Scientist: The target is the bacterial protein TdcF, and the binder is a 120-residue nanobody, numbered sequentially rather than by an antibody scheme.

Target: MSIKRYGTPTKPGALPFSKAAGADGWLFVSGQVPRDADGEIVTGNITVQARVTLENLKKVLESAGYSLEDVVRVNVFLDDPRDFAGFNKVYAQFFTAEHAPARVCVQAMMMSDLRVEVDCVAYKKD

Starting nanobody: QVQLQESGGGLVQAGGSLRLSCAASGSTSNIYEMGWYRQAPGKQRELVAAITSTGRTFYANSVKGRFTISRDNAANTVYLQMNSLKPEDTAVYYCNVIQLLSFYDSEEYWGQGTQVTVSS

Structure prediction before any mutation:
Amino acid sequence: MSIKRYGTPTKPGALPFSKAAGADGWLFVSGQVPRDADGEIVTGNITVQARVTLENLKKVLESAGYSLEDVVRVNVFLDDPRDFAGFNKVYAQFFTAEHAPARVCVQAMMMSDLRVEVDCVAYKKD
Amino acid sequence: QVQLQESGGGLVQAGGSLRLSCAASGSTSNIYEMGWYRQAPGKQRELVAAITSTGRTFYANSVKGRFTISRDNAANTVYLQMNSLKPEDTAVYYCNVIQLLSFYDSEEYWGQGTQVTVSS
Repeated sequence: MSIKRYGTPTKPGALPFSKAAGADGWLFVSGQVPRDADGEIVTGNITVQARVTLENLKKVLESAGYSLEDVVRVNVFLDDPRDFAGFNKVYAQFFTAEHAPARVCVQAMMMSDLRVEVDCVAYKKD
Repeated sequence: QVQLQESGGGLVQAGGSLRLSCAASGSTSNIYEMGWYRQAPGKQRELVAAITSTGRTFYANSVKGRFTISRDNAANTVYLQMNSLKPEDTAVYYCNVIQLLSFYDSEEYWGQGTQVTVSS
């Protein structure tokens, strides 16, 4: 069995984590934050940050050959639980009731000045 | 519904100060977050500063140490004190409010915008 890795660090001093790693049809996606294409945090309310974060999650899935419909688990971390309603409005634009994954959503202090971080687990039969 | 009235914009020389105000009126219960966004010509709208009902504040890196956000919860009014203004602060400044209708539902409101112009 071999592990496939996506977005593995290539520069000296880079932190040792990949954007995703998987085996046997399973894909584990690293936490996505609201970073733009230049790697900068997009400032904004929960509507802005959730959209950027979930778009980033979708891009990582697609780069590995997966789609949002392949997602079985979503972990959501919110800096403030009062952003739950606003996050869910954006989330519903990405995940439908028909293909809804299992989910947890909890409050967590972020490692930087962010409102939201999201990771997921996907499965796709070979 | 919530109506927003911005004031305090204008023309100022670099190094100067302005104070923006935004008053919320109408059905104003459970206003959670109040803040300021700005948009310069040809750029995306970006957060400047925000403050929650519990007093937690957020600032864009470009304004930290120069701008101070505050709110008067009884008056449903948010203020932005802008000091040491630079030409790159020139933009239309928009008031933004998030109101919690319930744990599961919220509404977002925007002001019409007030122009801030900083001359060199």

What is the site like?

Colleague: It spans helices and loops. The target offers acidic D79, D80, D83 and D113, basic R82, K89 and R115, a polar stretch around N45, and aromatic F84. All the structures and binding effects we discuss are inferred by computation, not measured.

Scientist: What happens with R56Y, in the nanobody's CDR2?

Colleague: The modelled interface deteriorates. Arginine lies against target D79 and forms a salt bridge with it, while the tyrosine mutant has no reliable placement. Losing a positive charge beside an acidic loop probably explains this.

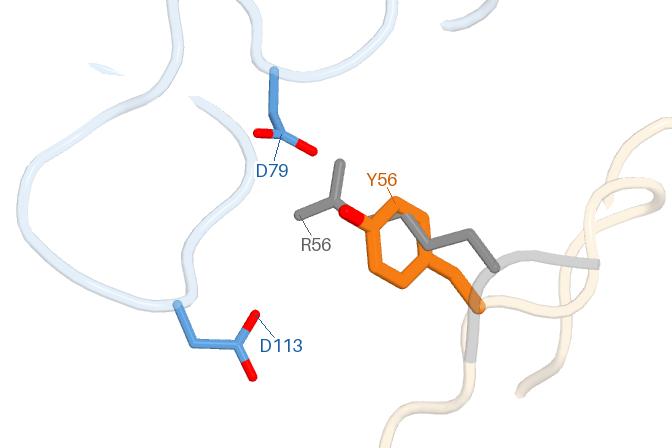
R56Y is shown near target D79 and D113, with the old side chain gray, the new one orange and target residues blue. In every panel, a dashed line is a polar contact in that particular model; the text follows the consensus of the predictions, so the two can differ.

Scientist: And F58W, also in CDR2?

Colleague: This improves the modelled interface, and the mutant becomes the parent sequence, the design we build on. Like phenylalanine, tryptophan rests against target R115, but its ring NH also donates a hydrogen bond to target D113. That apparently outweighs binder Y32 losing its packing against target D80.

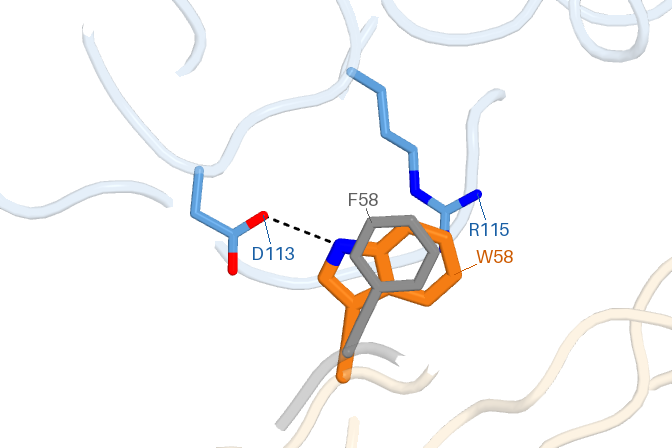
F58W is shown with target D113 and R115.

Scientist: What about E33H in CDR1?

Colleague: The modelled interface deteriorates sharply. Glutamate forms a salt bridge with target R115, despite sitting near the like-charged target D83. With histidine, no dependable arrangement emerges, suggesting that the attraction matters more than the repulsion.

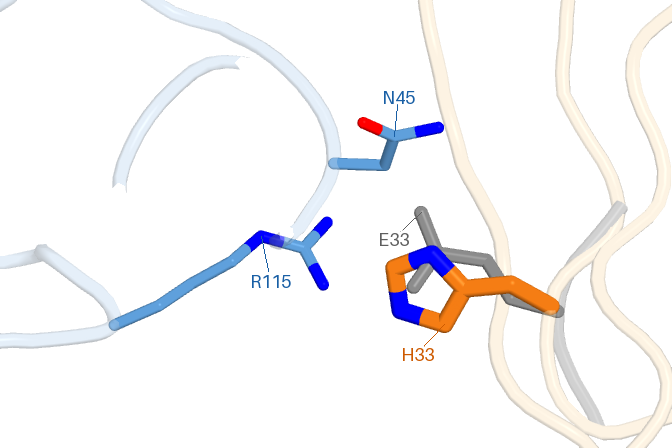
E33H is overlaid on the earlier design's pose, beside target N45 and R115.

Scientist: How does N96T, at the start of CDR3, fare?

Colleague: It makes the modelled interface deteriorate. In the parent sequence, asparagine hydrogen-bonds to target N45; the mutant's position is uncertain. Threonine is polar too, but its shorter reach may not support that bond.

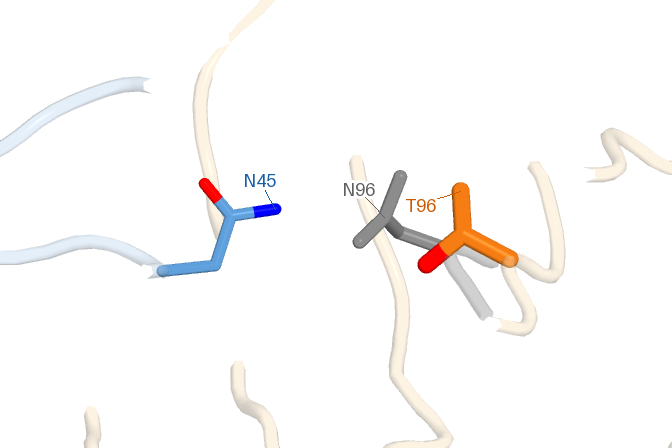
N96T appears beside target N45.

Scientist: Back in CDR2, what does R56M do?

Colleague: Here the modelled interface deteriorates greatly. Arginine now pairs with target D79 and D113, and the methionine mutant cannot be placed with confidence. Neither a flexible neutral chain nor tyrosine's ring substitutes, which points to the charge as the useful feature.

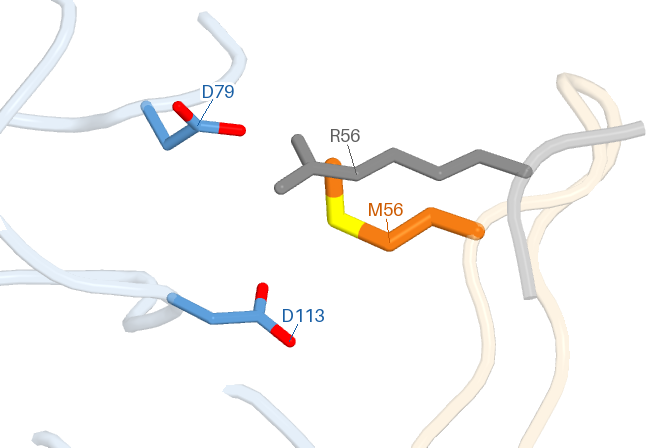
R56M is drawn with target D79 and D113.

Scientist: And W58I?

Colleague: With isoleucine, the modelled interface deteriorates. Tryptophan bonds to target D113 and lies against target R115, whereas this mutant has no well-defined fit. Isoleucine's side chain lacks both a hydrogen-bond donor and an aromatic face for arginine, and either could matter.

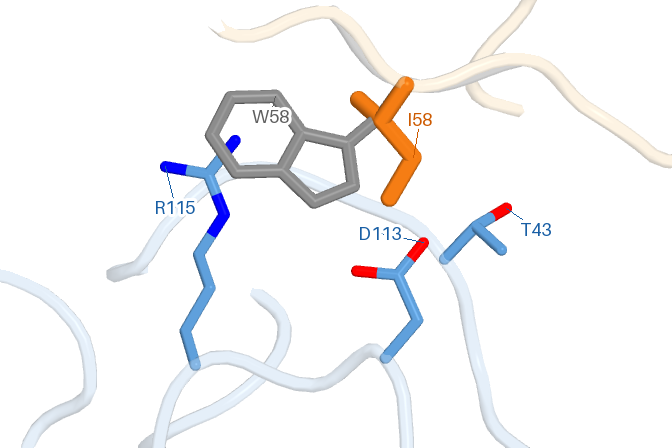
W58I is shown among target T43, D113 and R115.

Scientist: What comes of D105Q in CDR3?

Colleague: The modelled interface is essentially unchanged, so the parent sequence keeps aspartate. A salt bridge to target K89 gives way to a glancing contact with target A85. That bridge seems dispensable, perhaps because water competes for the charges.

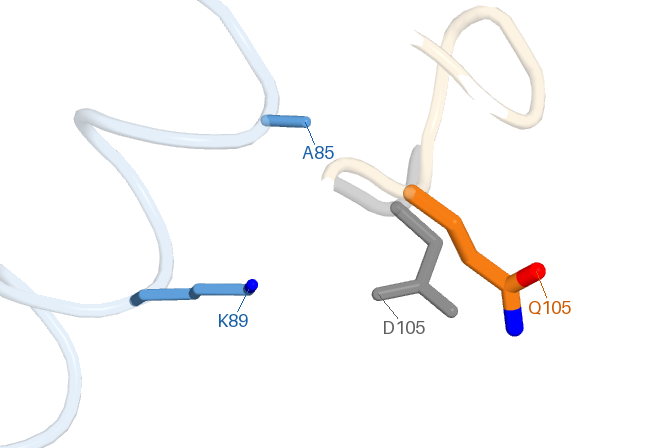
D105Q appears with target A85 and K89.

Scientist: How about L100F in the same loop?

Colleague: The modelled interface deteriorates severely. Leucine nestles against target R82, whose side chain has a hydrocarbon stretch suited to such packing. The mutant yields no trustworthy arrangement, possibly because a larger, rigid ring does not fit there.

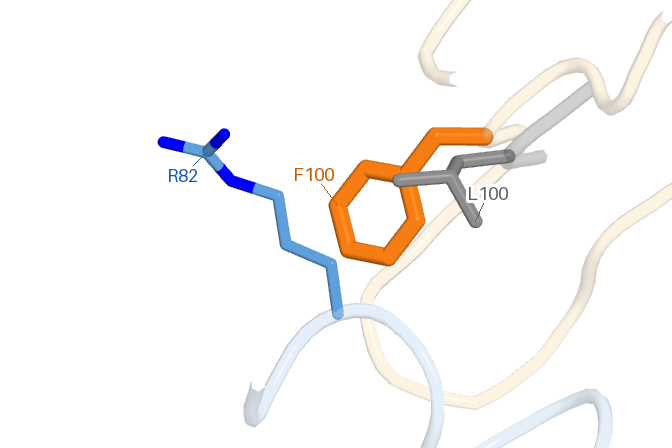
L100F is drawn beside target R82.

Scientist: What does S53E do in CDR2?

Colleague: The modelled interface improves, and this change joins F58W in the parent sequence. Serine has no consistent partner, while the longer, negative glutamate forms a salt bridge with target R82, the likely source of the gain. Binder Y32 also trades its hydrogen bond with target D80 for bonding and packing with target D83.

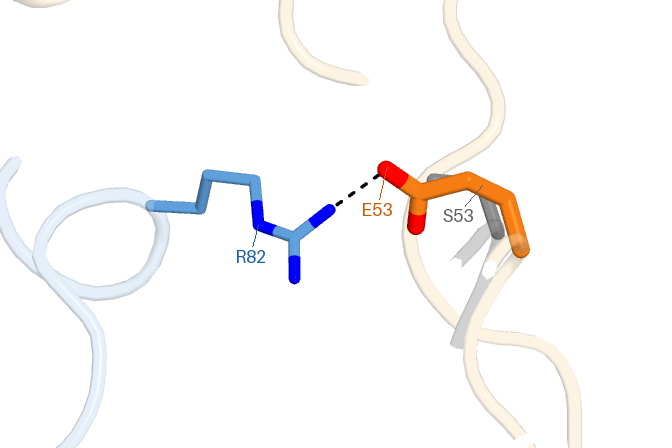
S53E is shown with target R82.

Scientist: And next door, T52L?

Colleague: It improves the modelled interface and is carried forward. Threonine makes no lasting contact, and leucine only grazes target D80 and R82. The hydrogen bond from binder W58 to target D113, which comes and goes between models, returns. Leucine may help settle its neighbours, but its own contacts explain little.

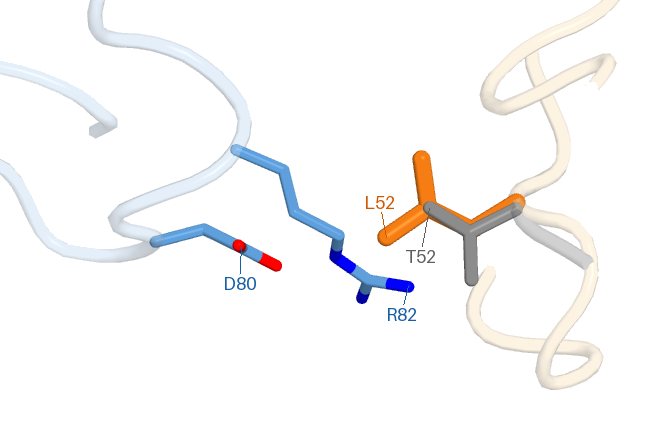
T52L appears near target D80 and R82.

Scientist: What happens with E33S in CDR1?

Colleague: A large deterioration of the modelled interface follows. Glutamate now leans on target N45 and still pairs with target R115; the serine mutant has no reliable placement. Like histidine, serine removes the negative charge near target D83, but apparently at the greater cost of the salt bridge.

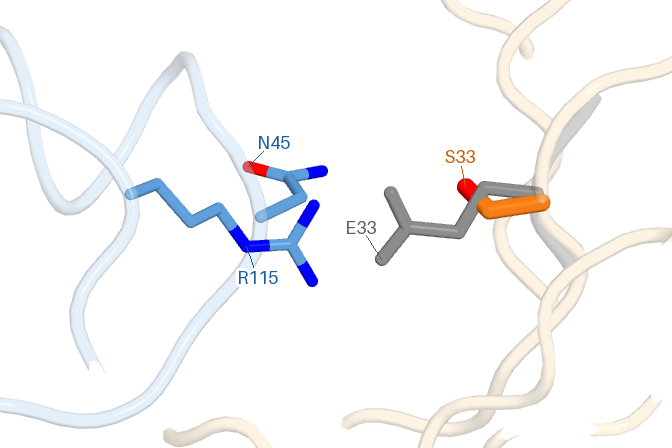
E33S is overlaid on the earlier design's pose, with target N45 and R115.

Scientist: How does Q99R in CDR3 compare?

Colleague: The modelled interface holds about level, and the change is not kept. Neither side chain consistently meets the target, so the added charge seems to have no partner.

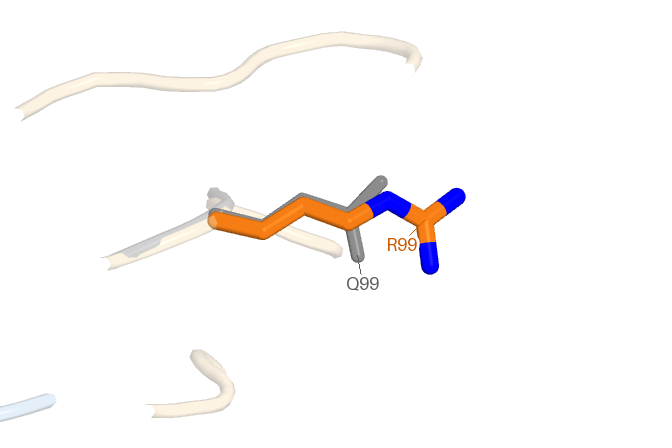
Q99R is shown with no target residue close enough to draw.

Scientist: And Y59F in CDR2?

Colleague: That leaves the modelled interface much as it is, and tyrosine stays. Neither ring makes a persistent target contact, so the hydroxyl presumably matters little there.

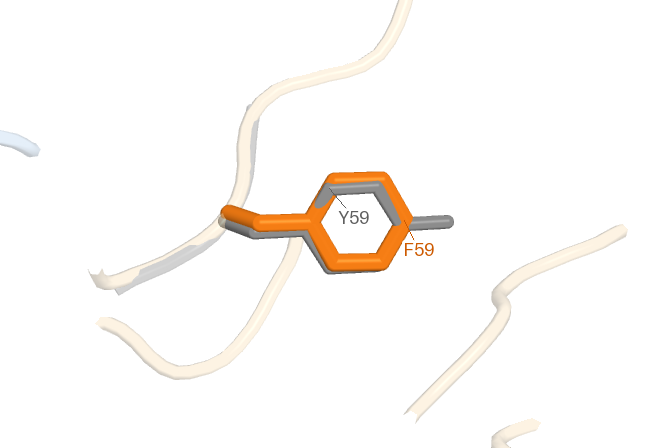
Y59F appears without target residues, as none is near enough to draw.

Scientist: What about S106Q in CDR3?

Colleague: The modelled interface deteriorates steeply. The backbone hydrogen bond to target K89 survives, and glutamine adds packing against target A85 and G86. However, binder I98 loses contact with target N45, and binder E108 loses its hydrogen bond to target T47. The larger side chain may displace the rest of the loop.

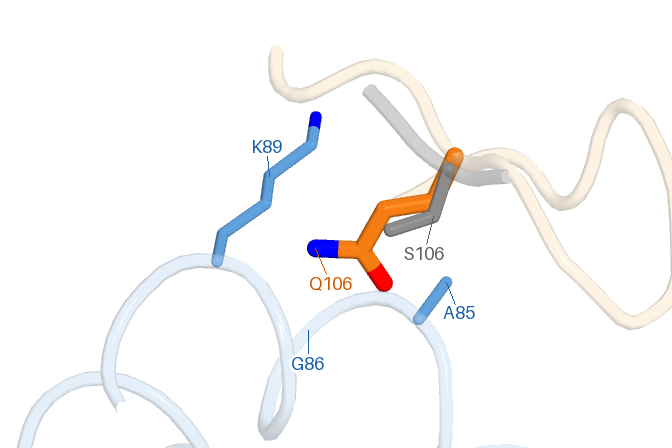
S106Q is drawn with target A85, G86 and K89.

Scientist: What does I98T do in that loop?

Colleague: With threonine, the modelled interface improves, and the change is kept. Isoleucine presses against target N45, whereas threonine just brushes it. The contacts alone do not explain the gain, though a smaller, polar residue may suit these polar surroundings.

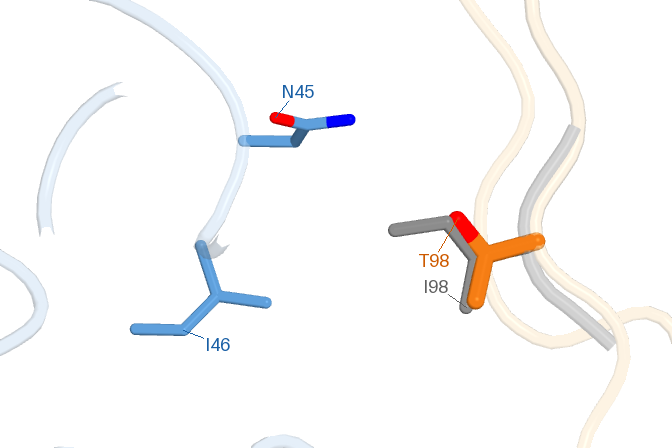
I98T is shown near target N45 and I46.

Scientist: Which design comes out best overall?

Colleague: The one carrying T52L, S53E, F58W and I98T. Its modelled interface improves greatly over the start and is predicted with confidence.

Final nanobody: QVQLQESGGGLVQAGGSLRLSCAASGSTSNIYEMGWYRQAPGKQRELVAAILETGRTWYANSVKGRFTISRDNAANTVYLQMNSLKPEDTAVYYCNVTQLLSFYDSEEYWGQGTQVTVSS

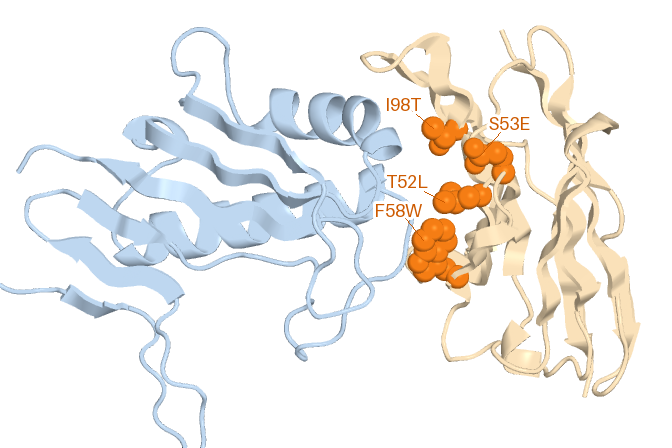
The final complex shows the target in pale blue and the binder in pale orange, with side chains that differ from the start as orange spheres.

Scientist: So what does this target want from a binder?

Colleague: The predictions favor matching its charges locally: binder R56 facing target D79 and D113, binder E33 facing target R115, and binder E53 facing target R82. They also favor tryptophan at binder position 58, offering target R115 an aromatic face and target D113 a hydrogen bond, along with leucine at binder positions 52 and 100, near target R82.

Around target N45, they prefer polar residues: binder N96 as a hydrogen-bond partner and a small threonine at 98. Binder Y37 and E108 also bond there, while binder Y32 meets target D80, R82 and D83, binder L47 covers target T43 and G44, and binder F103 and Y104 rest on target F84, although no mutant tests these supporting residues.

On the binder, the predictions argue against removing the charge at 33 or 56, or placing isoleucine at 58, threonine at 96, or extra bulk at 100 or 106. The changes tried at 59, 99 and 105 make little difference to predicted binding.